The binder covers a stretch of β-sheet and its neighboring loops on an exosome protein from Nitrososphaerota, a surface that mixes hydrophobic side chains with charged ones.

The target sequence, possibly one domain of the protein: MTLSTSIHIVAHATEDVPKILQKINDVFSIPKEKILVSSAEGHWGNEISLIKADCGHKESKVLLERIISNLKIGEKKFLLQSISNSFDEKDNFYIRLNKQSMCKGAISLSEHDSIRIRFKAIKEFNQNNKFRDHVMSLFTKK

The starting design, a 72-residue helical minibinder: SSEKVIEENKDIIDIIGSVMSTAREKKFIKALKKNPKKIKKIKEFFKSIKGLSPEEVIAKSKKFLKKEFGVD

Folding the sequences together gives this model.
Amino acid sequence: MTLSTSIHIVAHATEDVPKILQKINDVFSIPKEKILVSSAEGHWGNEISLIKADCGHKESKVLLERIISNLKIGEKKFLLQSISNSFDEKDNFYIRLNKQSMCKGAISLSEHDSIRIRFKAIKEFNQNNKFRDHVMSLFTKK
Amino acid sequence: SSEKVIEENKDIIDIIGSVMSTAREKKFIKALKKNPKKIKKIKEFFKSIKGLSPEEVIAKSKKFLKKEFGVD
Repeated sequence: MTLSTSIHIVAHATEDVPKILQKINDVFSIPKEKILVSSAEGHWGNEISLIKADCGHKESKVLLERIISNLKIGEKKFLLQSISNSFDEKDNFYIRLNKQSMCKGAISLSEHDSIRIRFKAIKEFNQNNKFRDHVMSLFTKK
Repeated sequence: SSEKVIEENKDIIDIIGSVMSTAREKKFIKALKKNPKKIKKIKEFFKSIKGLSPEEVIAKSKKFLKKEFGVD
């Protein structure tokens, strides 16, 4: 299976960007040199930072499995009950994690102001919903 | 074109999308594609949240999206 991952985090003006960057490295095992930070200040006079990271195949596979395995039973059940909401029309899989929990070294779901993670499968692999079935199987893995 | 408007304003659109669920973000993007001129309202809104805390941004964003895009 060939995956890629896109991670997007919004850091508001009152948030600690260096701390967020360090925790992306610690919790997701993404090297700091692969994390891009841009500021929207110059366009709109707002000191909001966009933090973006991209992962190749091996990192994406590990990250997807690690995130799902670290969710609590209730969180897994919540996602499974509404799993179609986590896929877009191109069958990319989205999961939203809590920024504050990540800053404490933990993985948990968040509906709002979250770490936005998108997993994309290569088109050949995603024929006949193979990626969706794979994601679903991870929720039942011990 | 709506694709060009979204591409040129991706950062702002991603910021607004980040404060909502994936389902609500899908509705927001779909609505924006149908009426790309509303990007002007999004830019005005983005300026209005300058310096606010995450809690304030979330509250204002919910109100803005419901009012301007019909997103609950």

All structures and binding outcomes here are computed, and none has been measured. Each variant is made from, and compared with, the best design so far. Mutations are always in the binder, and the contact partners named are the target's.

Problem: K26, in the binder's second helix, hydrogen-bonds to the backbone of target S84 and F87. What does K26I do?

Solution: Predicted affinity rises sharply, and K26I is kept. Isoleucine gives up those bonds and packs against D88 and Y94, suggesting that this spot favors nonpolar contact.

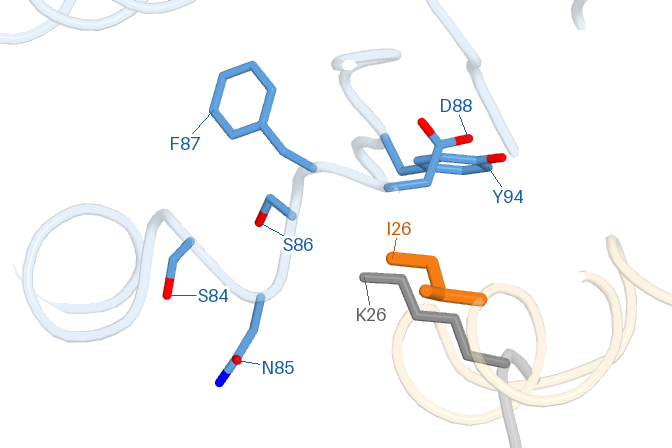
K26I near target S84, F87, D88 and Y94, with the old side chain gray, the new one orange and target residues blue. The close-ups each come from a single predicted structure, whose polar contacts are dashed; the text follows the consensus of the predictions, so the two can differ.

Problem: Binder T22, in the same helix, rests on Y94 and hydrogen-bonds to R96 and E111. How does T22Q fare?

Solution: It is predicted to be deleterious and is dropped. Glutamine reaches the backbone of N85 and packs on Y94 and R96, but loses threonine's hydrogen bonds, which probably need the shorter residue.

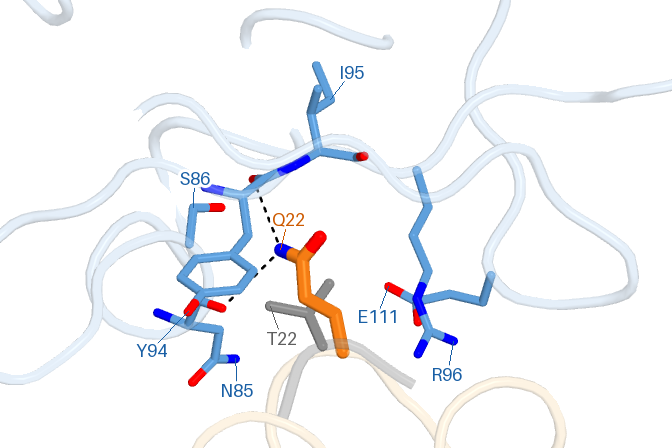
T22Q with target N85, Y94, R96 and E111.

Problem: K10, in the binder's first helix, lies near the target's positive R118, while loop residue M20 bonds to R96 through its backbone. What comes of K10E with M20I?

Solution: The pair brings a predicted gain, and both carry forward. The pose shifts, with E10 packing on H8 and forming a salt bridge to K52, while I20 keeps the backbone bond. Relief of charge repulsion is plausible, though neither mutation is tested alone.

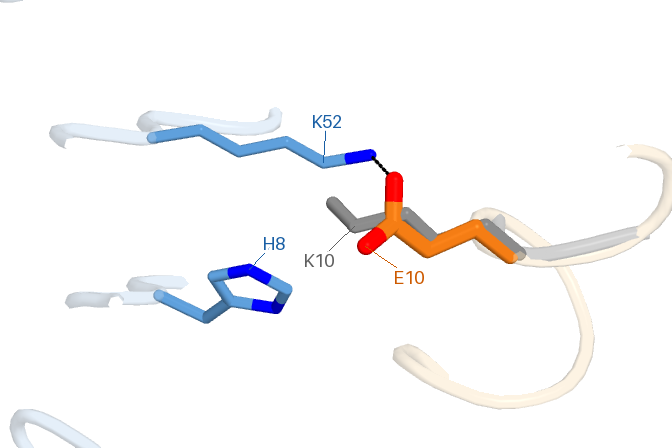
K10E beside target H8 and K52, with the old binder laid onto the new pose.

Problem: Binder A23, in the second helix, sits against N85. What happens with A23R?

Solution: Predicted affinity falls steeply. Arginine only grazes N85, the pose moves, and binder D14 loses its hydrogen bonds to H8 and R116. The long side chain may not fit where alanine does.

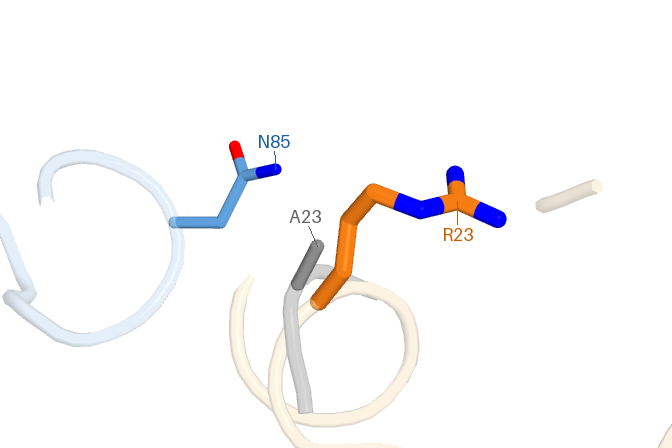
A23R next to target N85.

Problem: S18, in the binder's first helix, contacts V10 and R116, and F46, in the third, brushes E41 and H43. What about S18D plus F46L?

Solution: The combination is predicted to be neutral and is not kept. D18 retains the V10 contact but not R116, and L46 has no steady partner. These small changes seem to cost little.

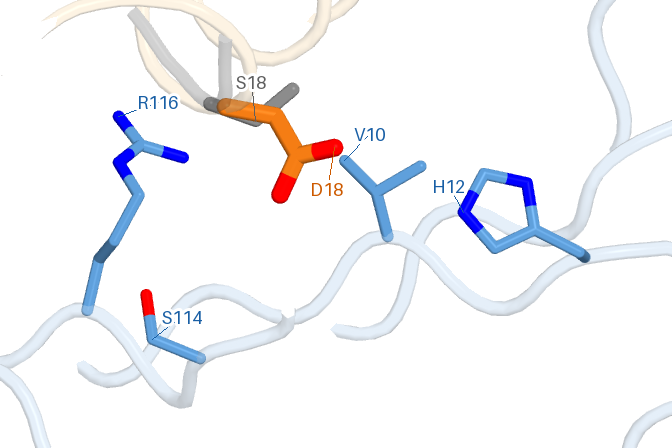
S18D among target V10, H12, S114 and R116.

Problem: Binder S18 lies against V10 and R116, and P54, in the fourth helix, against W44. How does S18Y with P54V compare?

Solution: A large predicted loss follows. Y18 packs on V10, H12, W44 and D113 and hydrogen-bonds to H12, while V54 stays on W44. Binder K50 loses its salt bridge to E41, so the ring may disturb the fit, but the valine could also be responsible.

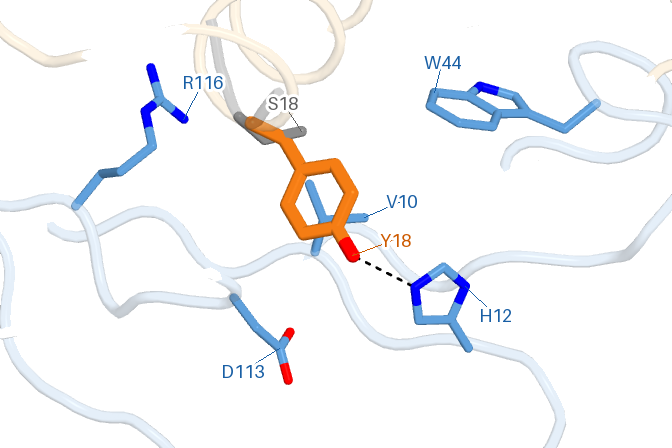
S18Y with target V10, H12, W44, D113 and R116.

Problem: G17, in the binder's first helix, makes a backbone hydrogen bond to R96, and F46 only skims the target. What do G17F and F46L do together?

Solution: They are expected to hurt badly. F17 keeps the bond and packs on R116, but binder D14 and S18 lose contacts with that arginine, perhaps crowded out by the ring. L46 finds no lasting contact.

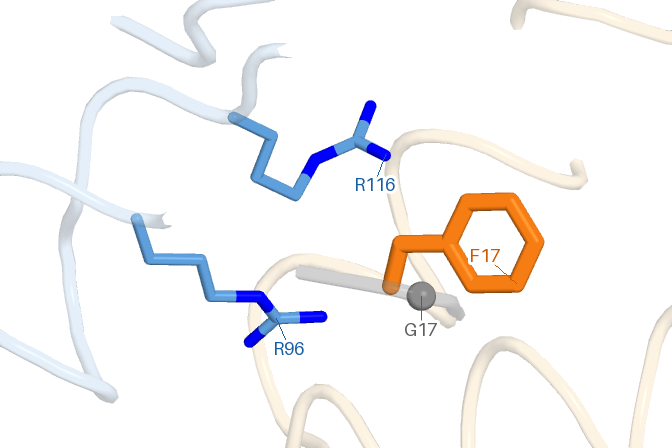
G17F near target R96 and R116.

Problem: Binder G17 bonds to R96, whereas E68, in the fourth helix, has no steady target contact. What if G17F is paired with E68D?

Solution: Predicted affinity again drops sharply. D68 makes no steady contact either, and the same changes appear around R116, pointing suspicion at the shared phenylalanine.

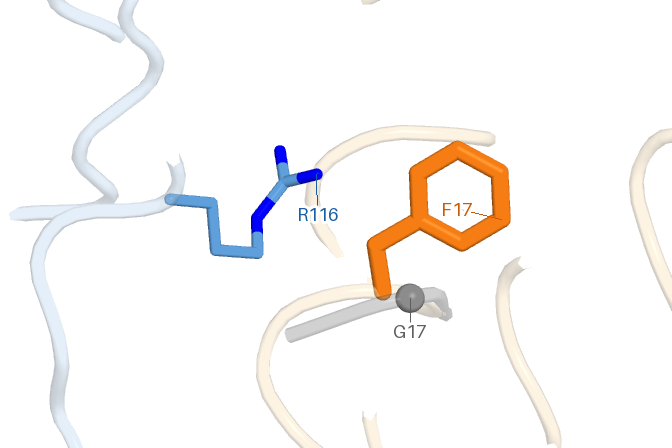
G17F beside target R116.

Problem: Binder E10 touches H8 and pairs with K52, while K33, in the second helix, pairs with E89 close to the positive K90. What is the effect of E10D and K33D?

Solution: The result is a predicted loss. D10 keeps the K52 salt bridge but leaves H8, and D33 switches partners to K90. Aspartate's shorter reach may matter, although the mutations cannot be separated.

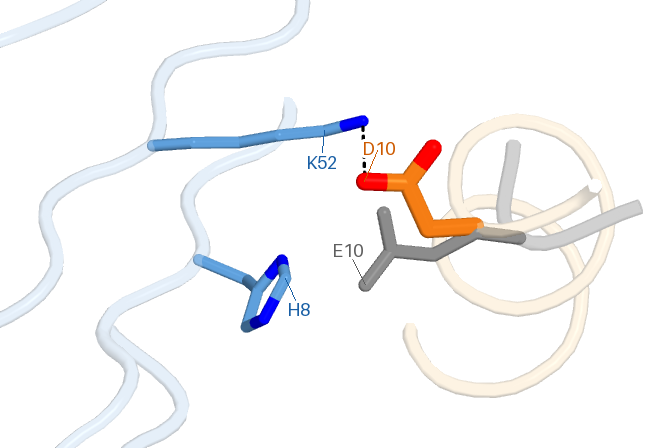
E10D with target H8 and K52.

Problem: Binder F46 makes only glancing contact with E41 and H43. What does F46L do alone?

Solution: Predicted affinity is essentially unchanged, so the best design so far stands. Leucine has no steady partner, and the ring apparently contributes little in this pose.

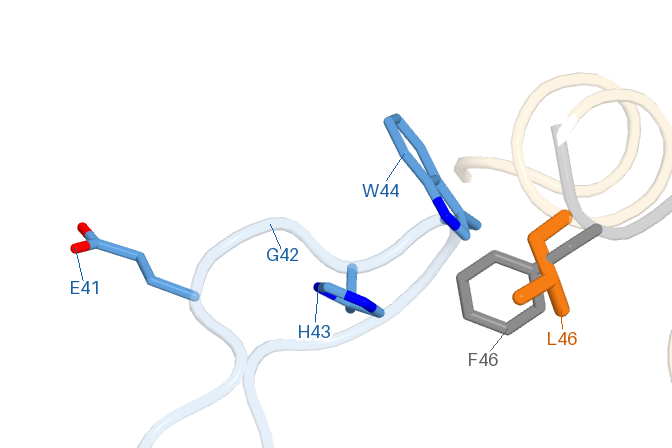
F46L alongside target E41, G42, H43 and W44.

Problem: E3, in the binder's first helix, lightly touches K90, and loop residue S21 just reaches R96 and E111. How do E3Y and S21R fare?

Solution: Together they are predicted to be strongly deleterious. Y3 packs on K90 and hydrogen-bonds to it, R21 remains marginal, and the pose shifts. Added positive charge near R96 could be unfavorable, but the contacts give no clear explanation.

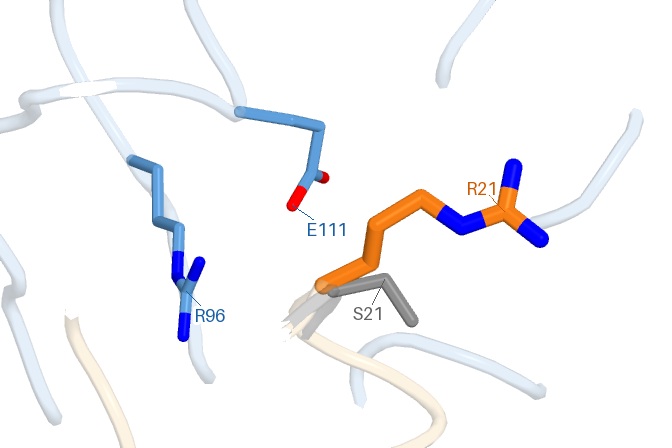
S21R near target R96 and E111.

Problem: Binder I26 packs against S86, F87, D88 and Y94, while loop residue K50 pairs with E41 and shares a backbone hydrogen bond with H43. What follows from I26K and K50R?

Solution: The predicted loss is severe, and the binder cannot be placed reliably enough to read its contacts. Undoing the earlier K26I is the likely cause, though K50R may contribute.

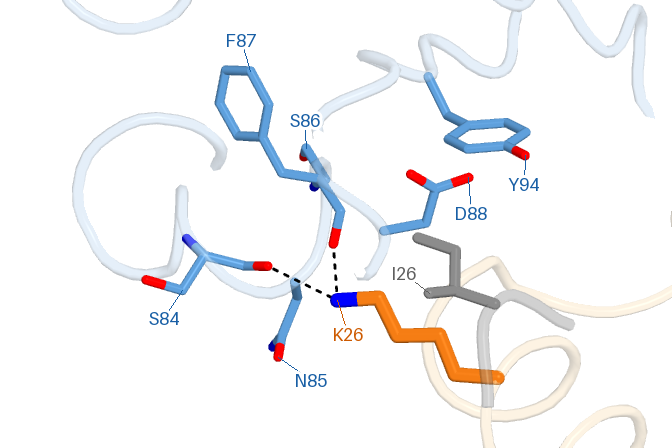
I26K with target S86, F87, D88 and Y94.

Problem: Binder E10 contacts H8 and K52, and F46 lies at the fringe near E41 and H43. What about E10R with F46M?

Solution: Predicted affinity falls a long way. The pose shifts, R10 sits near the like-charged R118, and M46 hardly reaches A40. Repulsion would fit the earlier result with K10E, though R10 is not tested alone.

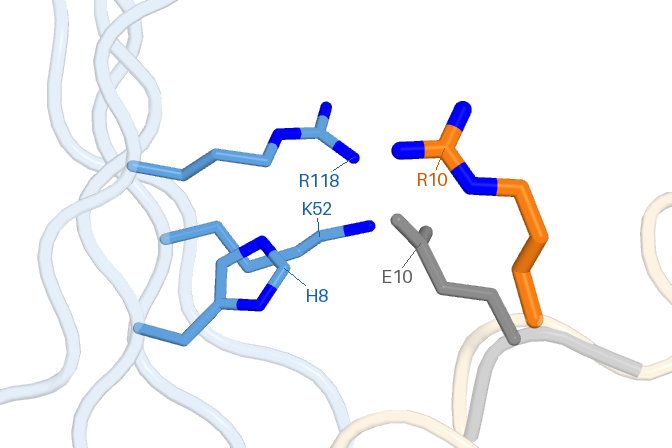
E10R among target H8, K52 and R118.

Problem: Binder S18 rests on V10 and R116, and I49, in the third helix, on H43. What do S18Q and I49T bring?

Solution: This variant is expected to hurt. Q18 keeps V10 but leaves R116, and T49 scarcely meets H43. Since D18 also leaves R116 in a neutral variant, weaker packing at 49 or glutamine's extra length may be the better explanation.

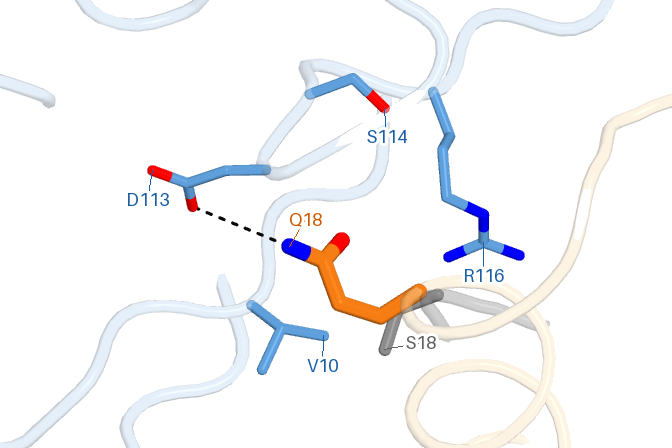
S18Q with target V10, D113, S114 and R116.

Problem: Binder G17 meets R96 through its backbone. What does G17F do by itself?

Solution: It is enough to cause a large predicted loss. Once more the ring lies on R116 while binder D14 and S18 lose contacts there, suggesting that glycine leaves room its neighbors need.

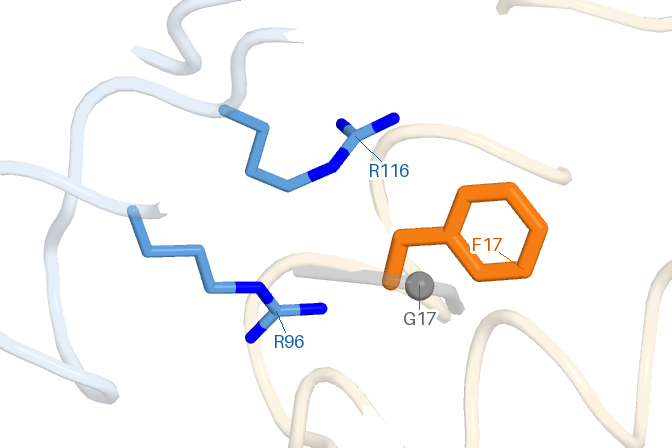
G17F with target R96 and R116.

Problem: Binder F46 grazes E41 and H43, and P54 packs on W44. How does F46L with P54Y turn out?

Solution: Predicted affinity rises, and both mutations are kept. In a shifted pose, Y54 packs on V10, H12 and D113, and binder E10 trades K52 for salt bridges to R118 and K120. L46 has no steady contact and is predicted to be neutral alone, so tyrosine probably drives the gain.

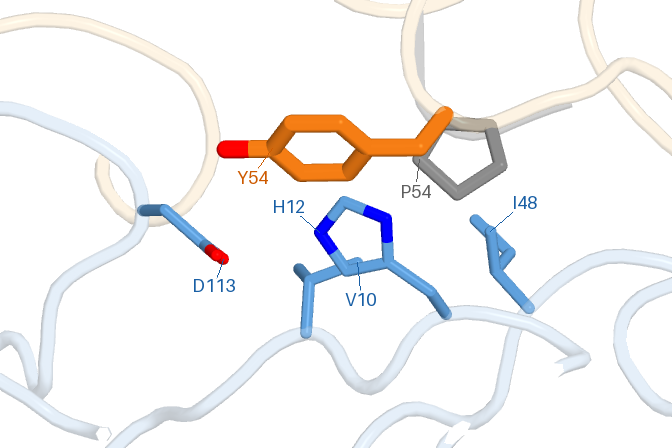
P54Y near target V10, H12, I48 and D113, with the old binder laid onto the new pose.

That variant is the best overall. It carries K10E, M20I, K26I, F46L and P54Y, with a confidently modelled interface and predicted affinity far above the start.

Its sequence: SSEKVIEENEDIIDIIGSVISTAREIKFIKALKKNPKKIKKIKEFLKSIKGLSYEEVIAKSKKFLKKEFGVD

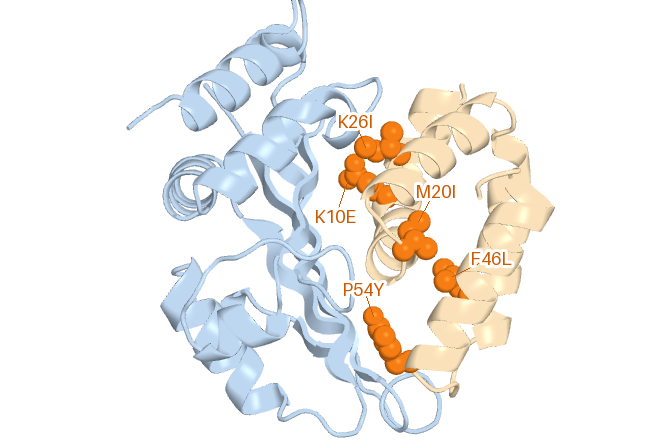
The final complex, with the target pale blue, the binder pale orange and side chains that differ from the start as orange spheres.

For this target, the predictions favor a binder that offers acidic side chains to the basic sheet: E10 to R118 and K120, D14 to R116 and R118, and E25 to R96 and R116. Target R96 also hydrogen-bonds to the binder's backbone at 17 and 20 and to T22. Around this polar center, they favor packing from binder I26 against Y94, Y54 against V10 and H12, and I15 and I49 against W44.

They also favor glycine at binder position 17, threonine at 22 and alanine at 23, where the larger replacements tried all bring predicted losses. Positive charge at 10, lysine at 26 and bulk at 18 look best avoided, though the evidence at 10 and 18 comes from paired mutations. Position 46 accepts phenylalanine or leucine with little predicted difference.